# Design review: a minibinder against a hemerythrin-like protein

The target was a hemerythrin-like domain-containing protein, possibly represented by just one of its domains. Its binding site was a largely helical surface with an adjoining loop near the N-terminus.

Target sequence: MERKMMPVAPLMIEHRLIERMIKAISNELTHIETTGEINPGFVDMAVDFIRTYTDHCHHGKEEEILFRDLQDKPLSEDLRVTLNELIEEHRKGRQMVAELVAAKEEYIRGRRESVSRIVACMRYLVDFYPVHIEKEDQHFFLPCMRYFTQDEKDAMLQEEYDFDRNLVHDKYRTIVENVEGATAGKKA

Starting design, a 68-residue minibinder: QTIFEEIKEEGESFADVLKRYKKFHNISDKEYDEIFDAFMDVMKGYAKEQGLSDDEIDEIMDYLRELR

Computed backbone of the complex, before any changes:
Amino acid sequence: MERKMMPVAPLMIEHRLIERMIKAISNELTHIETTGEINPGFVDMAVDFIRTYTDHCHHGKEEEILFRDLQDKPLSEDLRVTLNELIEEHRKGRQMVAELVAAKEEYIRGRRESVSRIVACMRYLVDFYPVHIEKEDQHFFLPCMRYFTQDEKDAMLQEEYDFDRNLVHDKYRTIVENVEGATAGKKA
Amino acid sequence: QTIFEEIKEEGESFADVLKRYKKFHNISDKEYDEIFDAFMDVMKGYAKEQGLSDDEIDEIMDYLRELR
Repeated sequence: MERKMMPVAPLMIEHRLIERMIKAISNELTHIETTGEINPGFVDMAVDFIRTYTDHCHHGKEEEILFRDLQDKPLSEDLRVTLNELIEEHRKGRQMVAELVAAKEEYIRGRRESVSRIVACMRYLVDFYPVHIEKEDQHFFLPCMRYFTQDEKDAMLQEEYDFDRNLVHDKYRTIVENVEGATAGKKA
Repeated sequence: QTIFEEIKEEGESFADVLKRYKKFHNISDKEYDEIFDAFMDVMKGYAKEQGLSDDEIDEIMDYLRELR
């Protein structure tokens, strides 16, 4: 008996772990607001989670598999608008993480005004991700499944599993290549 | 296919994927239940948005509970 598997199910499961990390960030934000103290180690761990798990892995599968395959489908006006919003929201999330990193680096250098920038970035992320996730879970993923045949859904799900299997190898190969390029440039 | 039947099939698919995920990643029964509960909340909201009656929604939620 062939089971009918939907490719958005792994994405919805991943949202639950992302929500747990967002809650942890929210709790840390409360601590910062109470004490005035920034824990750069926490910020580094949160940034790593968001850039690797949320962006490289999760948004990577959304953009490179799901959104790619939706581009040529005759989406309703509302779903087309939502697709474009989600793409822009991914870009904005990346920008805010970069701002958070920059603010954390200023904090380490002793710039006291960076505390307010760190708080603003963390608050943005804590407010942003639950709304973004609800839009995907409740308003986008499920309606989009109507545009795919079962063969297309099965292929997408397999591609998602392959994406996950290769992620660690691809990530660290790229890191090594970037380090090698930077070293070569310094000697040149 | 009706929205009612679509949601039931999606629930079946989610349950199968989650059971595989739990086995592969060694997720506890507690975490499994939390993930499933979150999915049920999503499906309830989706069903309301699609215009299902309270009775239809109650029936769907009962069906999803049986899939757990």

The site's nonpolar portion included target Met6, Ala9, Pro10, Met12, Ile13, Leu142 and Pro143, accompanied by polar residues such as Arg16, Arg20, Asp137, Gln138, His139 and Arg146. The binder met this surface with its first two helices.

All structures and outcomes here came from computational prediction, and none from measurement. Each round applied a script-chosen edit to the running best, which was initially the starting design.

## 1. V42M

Binder Val42, in helix 2, lay against target Met12 and Asp137. With methionine in its place, the design ranked far lower, and the edit was dropped.

Met42 kept those partners and reached target Gln138, while binder Glu10 picked up target Leu142. However, binder Ile35 lost target Ile13, and binder Ala38 lost target Arg16. The longer side chain may have disturbed how helix 2 sat.

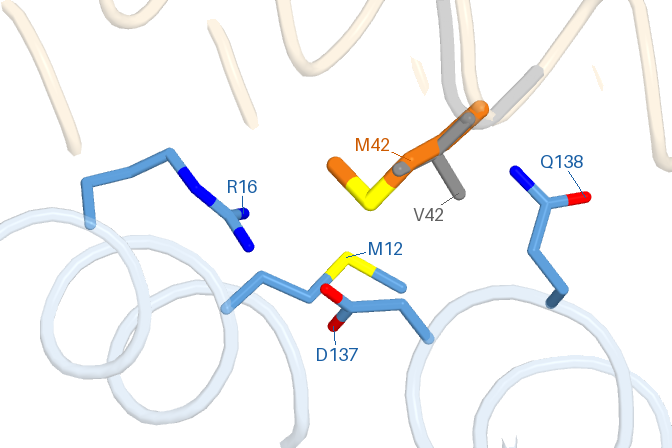
V42M, with the old side chain in gray, the new one in orange, and target Met12, Arg16, Asp137 and Gln138 in blue. Throughout, dashed lines are the polar contacts of just the one model drawn; the text follows the consensus of the predictions, so the two can differ.

## 2. L18I

In helix 1, binder Leu18 touched target Ile13 and was exchanged for its isomer, isoleucine. Predicted affinity was far lower, so the starting design stayed.

Ile18 still met target Ile13. Elsewhere, binder Glu10 gained target Leu142, while binder Val42 lost target Met12. Isoleucine branches closer to the backbone than leucine, which may have shifted the surrounding packing despite similar hydrophobicity.

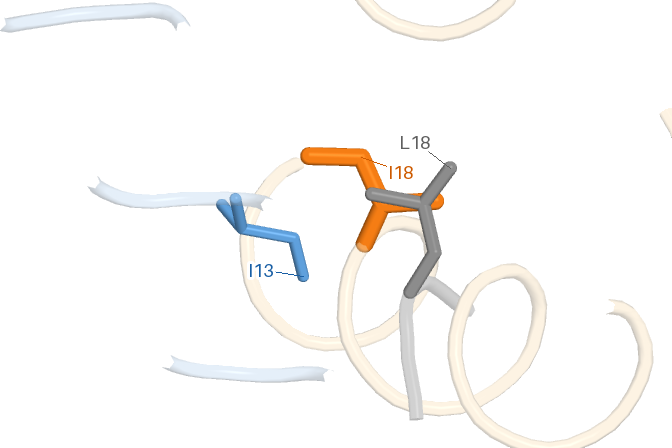
L18I beside target Ile13.

## 3. E31S

Serine replaced binder Glu31, a helix 2 residue that formed a salt bridge with target Arg20. The variant ranked far below the running best and was discarded.

The binder could no longer be placed reliably on the target. Serine has neither the charge nor the reach of glutamate, suggesting that the salt bridge had helped to position the helix.

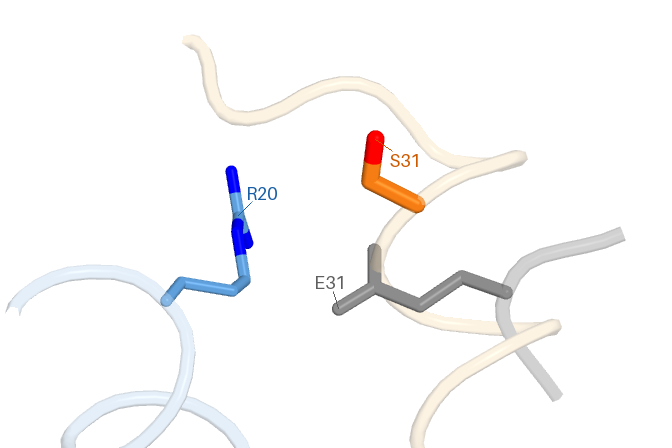
E31S with target Arg20.

## 4. V42I

This round returned to binder Val42 and its contacts with target Met12 and Asp137, substituting isoleucine. The modelled interaction got stronger, and the V42I design became the running best.

Ile42 retained both contacts, and backbone hydrogen bonds now linked it and binder Gly45 to target Gln138. Unlike methionine, isoleucine adds bulk while preserving valine's branching near the backbone, so it plausibly filled the space without unsettling the helix.

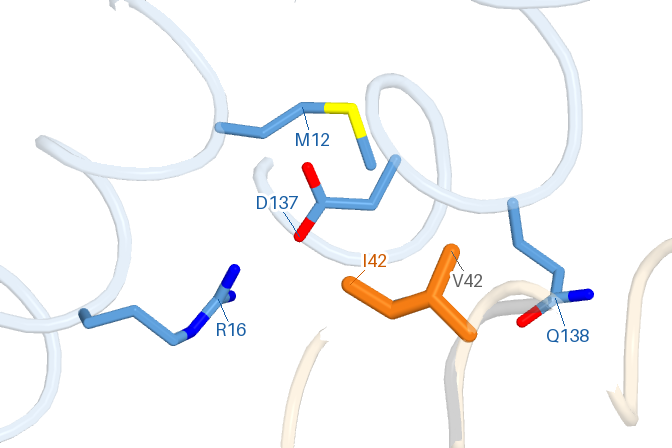
V42I among target Met12, Arg16, Asp137 and Gln138.

## 5. Y46F

Binder Tyr46, in helix 2, rested on target Leu142 and Pro143 and hydrogen-bonded to target Arg146. Changing it to phenylalanine removed the hydroxyl. Predicted affinity was about the same, and tyrosine was retained.

Phe46 preserved the nonpolar contacts but lost the hydrogen bond, and the bond from binder Gly45 to target Gln138 also disappeared. The ring probably mattered more than either bond.

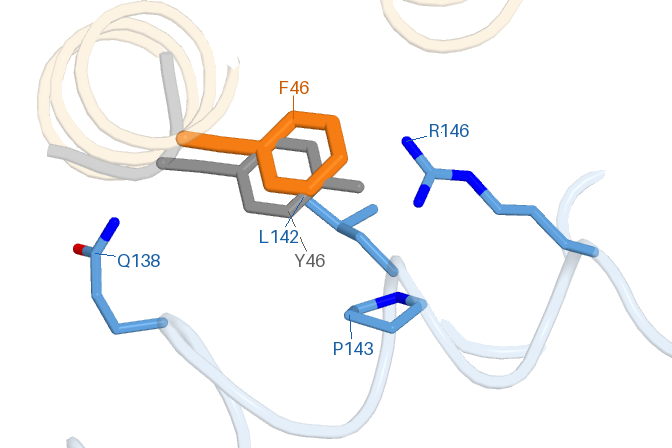
Y46F with target Gln138, Leu142, Pro143 and Arg146.

## 6. Y21F

The same substitution was made at binder Tyr21, which contacted target Ile13 from helix 1. It was predicted to destabilize the complex greatly and was rejected.

No dependable binding arrangement emerged. The hydroxyl may have supported a polar interaction or the binder's own fold, but the Ile13 contact alone did not explain so large an effect.

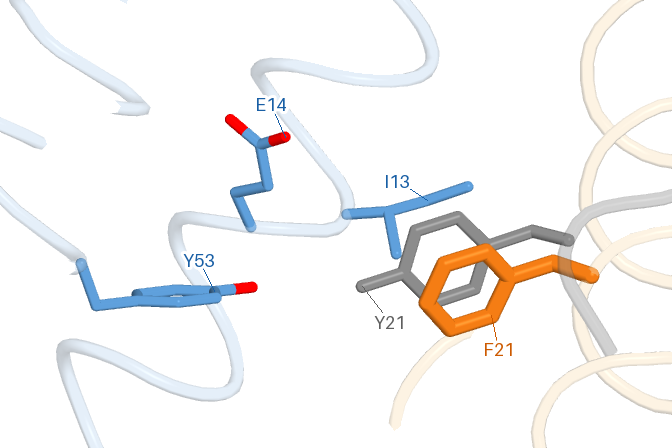
Y21F near target Ile13, Glu14 and Tyr53.

## 7. A38G

Binder Ala38, whose methyl group sat against target Arg16, became glycine. The design ranked lower, leaving the running best unchanged.

Gly38 only grazed that arginine, although binder Val17 gained contact with target Ile13. Removing the methyl probably cost some packing, and glycine's flexibility may also have loosened helix 2.

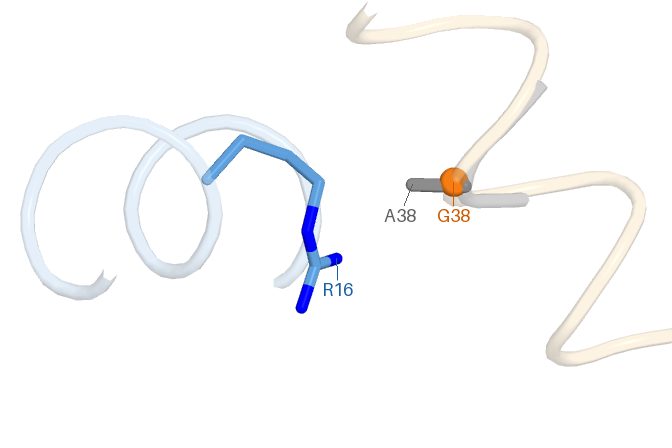
A38G next to target Arg16.

## 8. L18R

Arginine was introduced at binder Leu18, the helix 1 neighbor of target Ile13. The edit was predicted to weaken binding sharply and was not kept.

The binder's placement became uncertain. A long, charged side chain was presumably a poor match for this nonpolar spot. Together with L18I, the result suggested that both the shape and the hydrophobicity of leucine mattered.

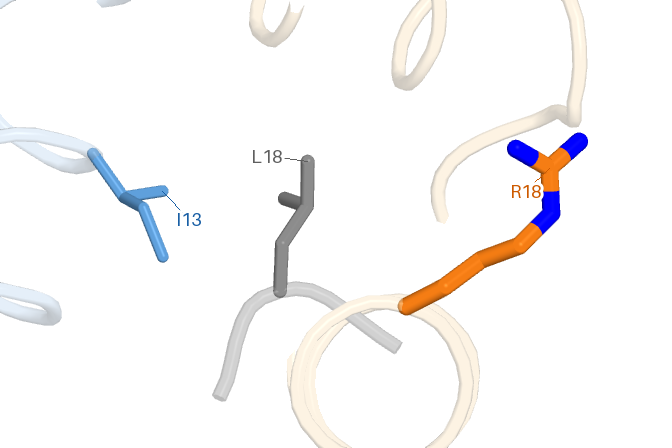
L18R laid onto the earlier design's pose, with target Ile13.

## 9. E49W

Binder Glu49, further along helix 2, hydrogen-bonded to target His139 and was changed to tryptophan. The ranking hardly moved, so glutamate stayed.

Trp49 lay against target His139 and Pro143, while binder Gly45 lost its backbone hydrogen bond to target Gln138. The added ring contacts may have roughly offset the lost polar ones.

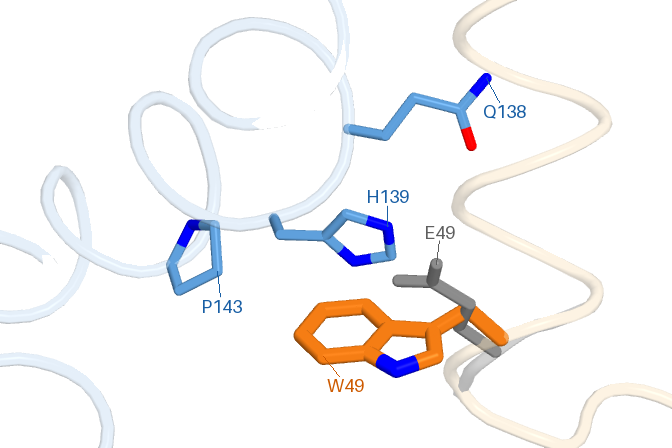
E49W with target Gln138, His139 and Pro143.

## 10. Y46W

Tryptophan next replaced binder Tyr46, which had covered target Leu142 and Pro143 and hydrogen-bonded to target Arg146. The modelled interaction was about as strong as before, and the edit was not carried forward.

Trp46 made packing contacts with the same residues, without the hydrogen bond. The link from binder Gly45 to target Gln138 was also lost. As with phenylalanine, an aromatic ring seemed sufficient here.

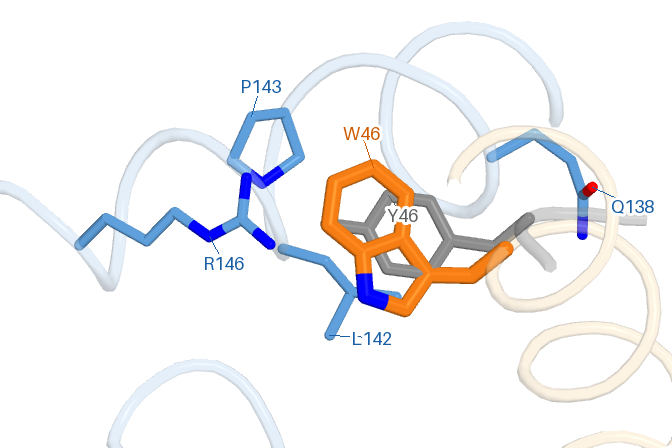
Y46W alongside target Gln138, Leu142, Pro143 and Arg146.

## 11. F39W

Binder Phe39, in helix 2, pressed against target Met12 and was enlarged to tryptophan. Predicted affinity fell far below that of the running best, and phenylalanine remained.

Trp39 still touched target Met12, but binder Ala38 lost contact with target Arg16. The larger ring probably lacked room and pushed the adjacent part of the helix away.

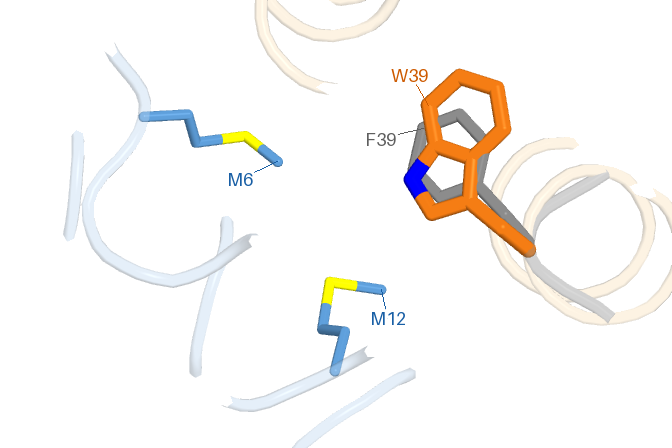
F39W with target Met6 and Met12.

## 12. S13L

Binder Ser13, in helix 1, faced the target's N-terminal loop, hydrogen-bonding to the backbone of Lys4 and Met6 and touching Met5 and Met6. With leucine there, the design ranked about level with the running best and did not replace it.

Leu13 contacted target Lys4 and Met6 without those bonds, and binder Arg20 gained a hydrogen bond to target Tyr161. Serine's bonds appeared to be dispensable, or at least replaceable.

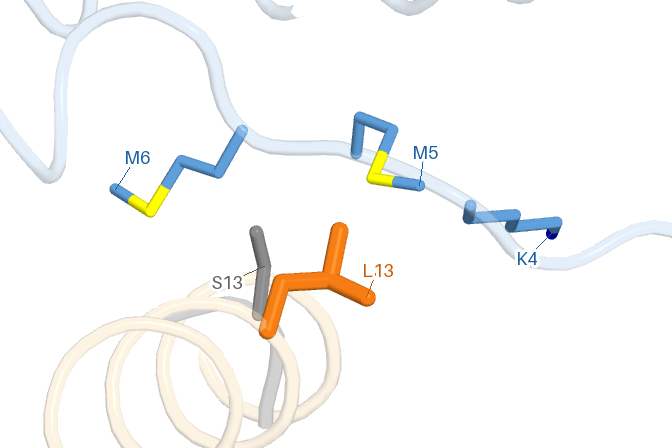
S13L beside target Lys4, Met5 and Met6.

## 13. I35E

Glutamate replaced binder Ile35, which touched target Ile13 and Arg16 from helix 2. The modelled interaction got weaker, and the edit was set aside.

Glu35 kept both contacts but formed no salt bridge with the arginine, and binder Gly45 lost its bond to target Gln138. Placing a charge against target Ile13 likely carried a desolvation cost that went unrepaid.

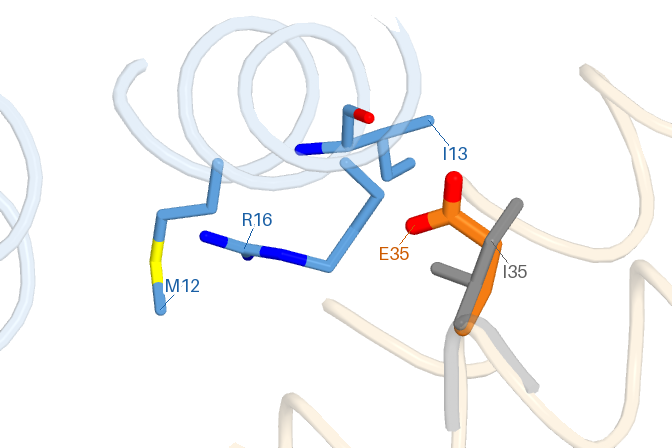
I35E with target Met12, Ile13 and Arg16.

## 14. E6D

Binder Glu6, in helix 1, lay against target Arg146 and formed a salt bridge with it. Shortening it to aspartate left predicted affinity essentially unchanged, and the running best stood.

Asp6 maintained both interactions, though binder Gln50 lost its hydrogen bond to the same arginine. Either acidic side chain was apparently long enough.

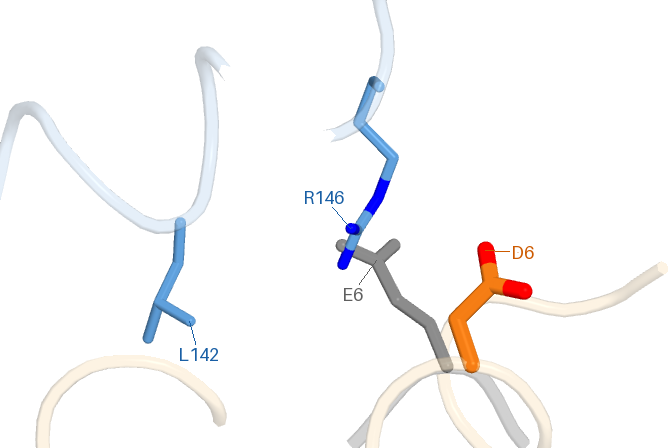
E6D near target Leu142 and Arg146.

## 15. S13G

Glycine replaced binder Ser13, removing the side chain that touched target Met5 and Met6 and hydrogen-bonded to the backbone of target Lys4 and Met6. The edit was predicted to stabilize the complex and joined V42I in the running best.

Gly13 only brushed target Lys4 and Met6, but binder Glu10 gained a salt bridge with target Lys153, and binder Val17 reached target Leu157. Having no side chain here may have let helix 1 settle in a way that neither serine nor leucine allowed.

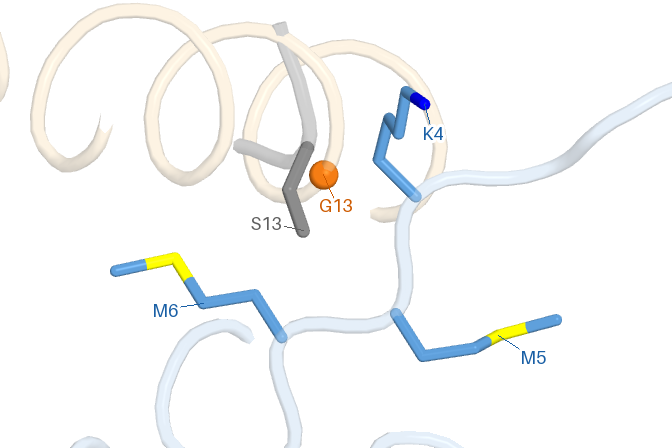
S13G with target Lys4, Met5 and Met6.

## The final design and what the target wants

The best design overall carried V42I and S13G. It ranked far higher than the start, and its interface was predicted with confidence.

Final sequence: QTIFEEIKEEGEGFADVLKRYKKFHNISDKEYDEIFDAFMDIMKGYAKEQGLSDDEIDEIMDYLRELR

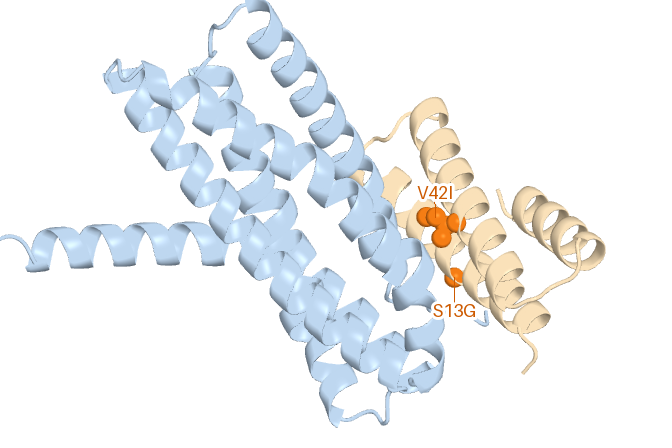
The final complex, with the target in pale blue, the binder in pale orange and the side chains that differ from the start as orange spheres.

The predictions favored closely fitted packing around target Met12 and Ile13, supplied by binder Leu18, Tyr21, Ile35, Phe39 and Ile42. Shape counted: isoleucine did better than valine or methionine at binder position 42, whereas position 18 preferred leucine and position 21 preferred tyrosine to phenylalanine. They also favored binder Glu31 opposite target Arg20, binder Ala38 against target Arg16, and binder Gly13 beside the target's N-terminal loop.

Other binder positions were more tolerant. Position 46 accepted every aromatic residue tried, position 49 glutamate or tryptophan, and position 6 either acid. Binder Glu10, Phe14 and Val17 also lined the interface but were never edited, so their preferences remained unknown.

For higher predicted affinity, the changes to avoid in the binder were arginine or isoleucine at 18, loss of the hydroxyl at 21, a short neutral residue at 31, an acid at 35, glycine at 38, a larger ring at 39 and a long, flexible side chain at 42.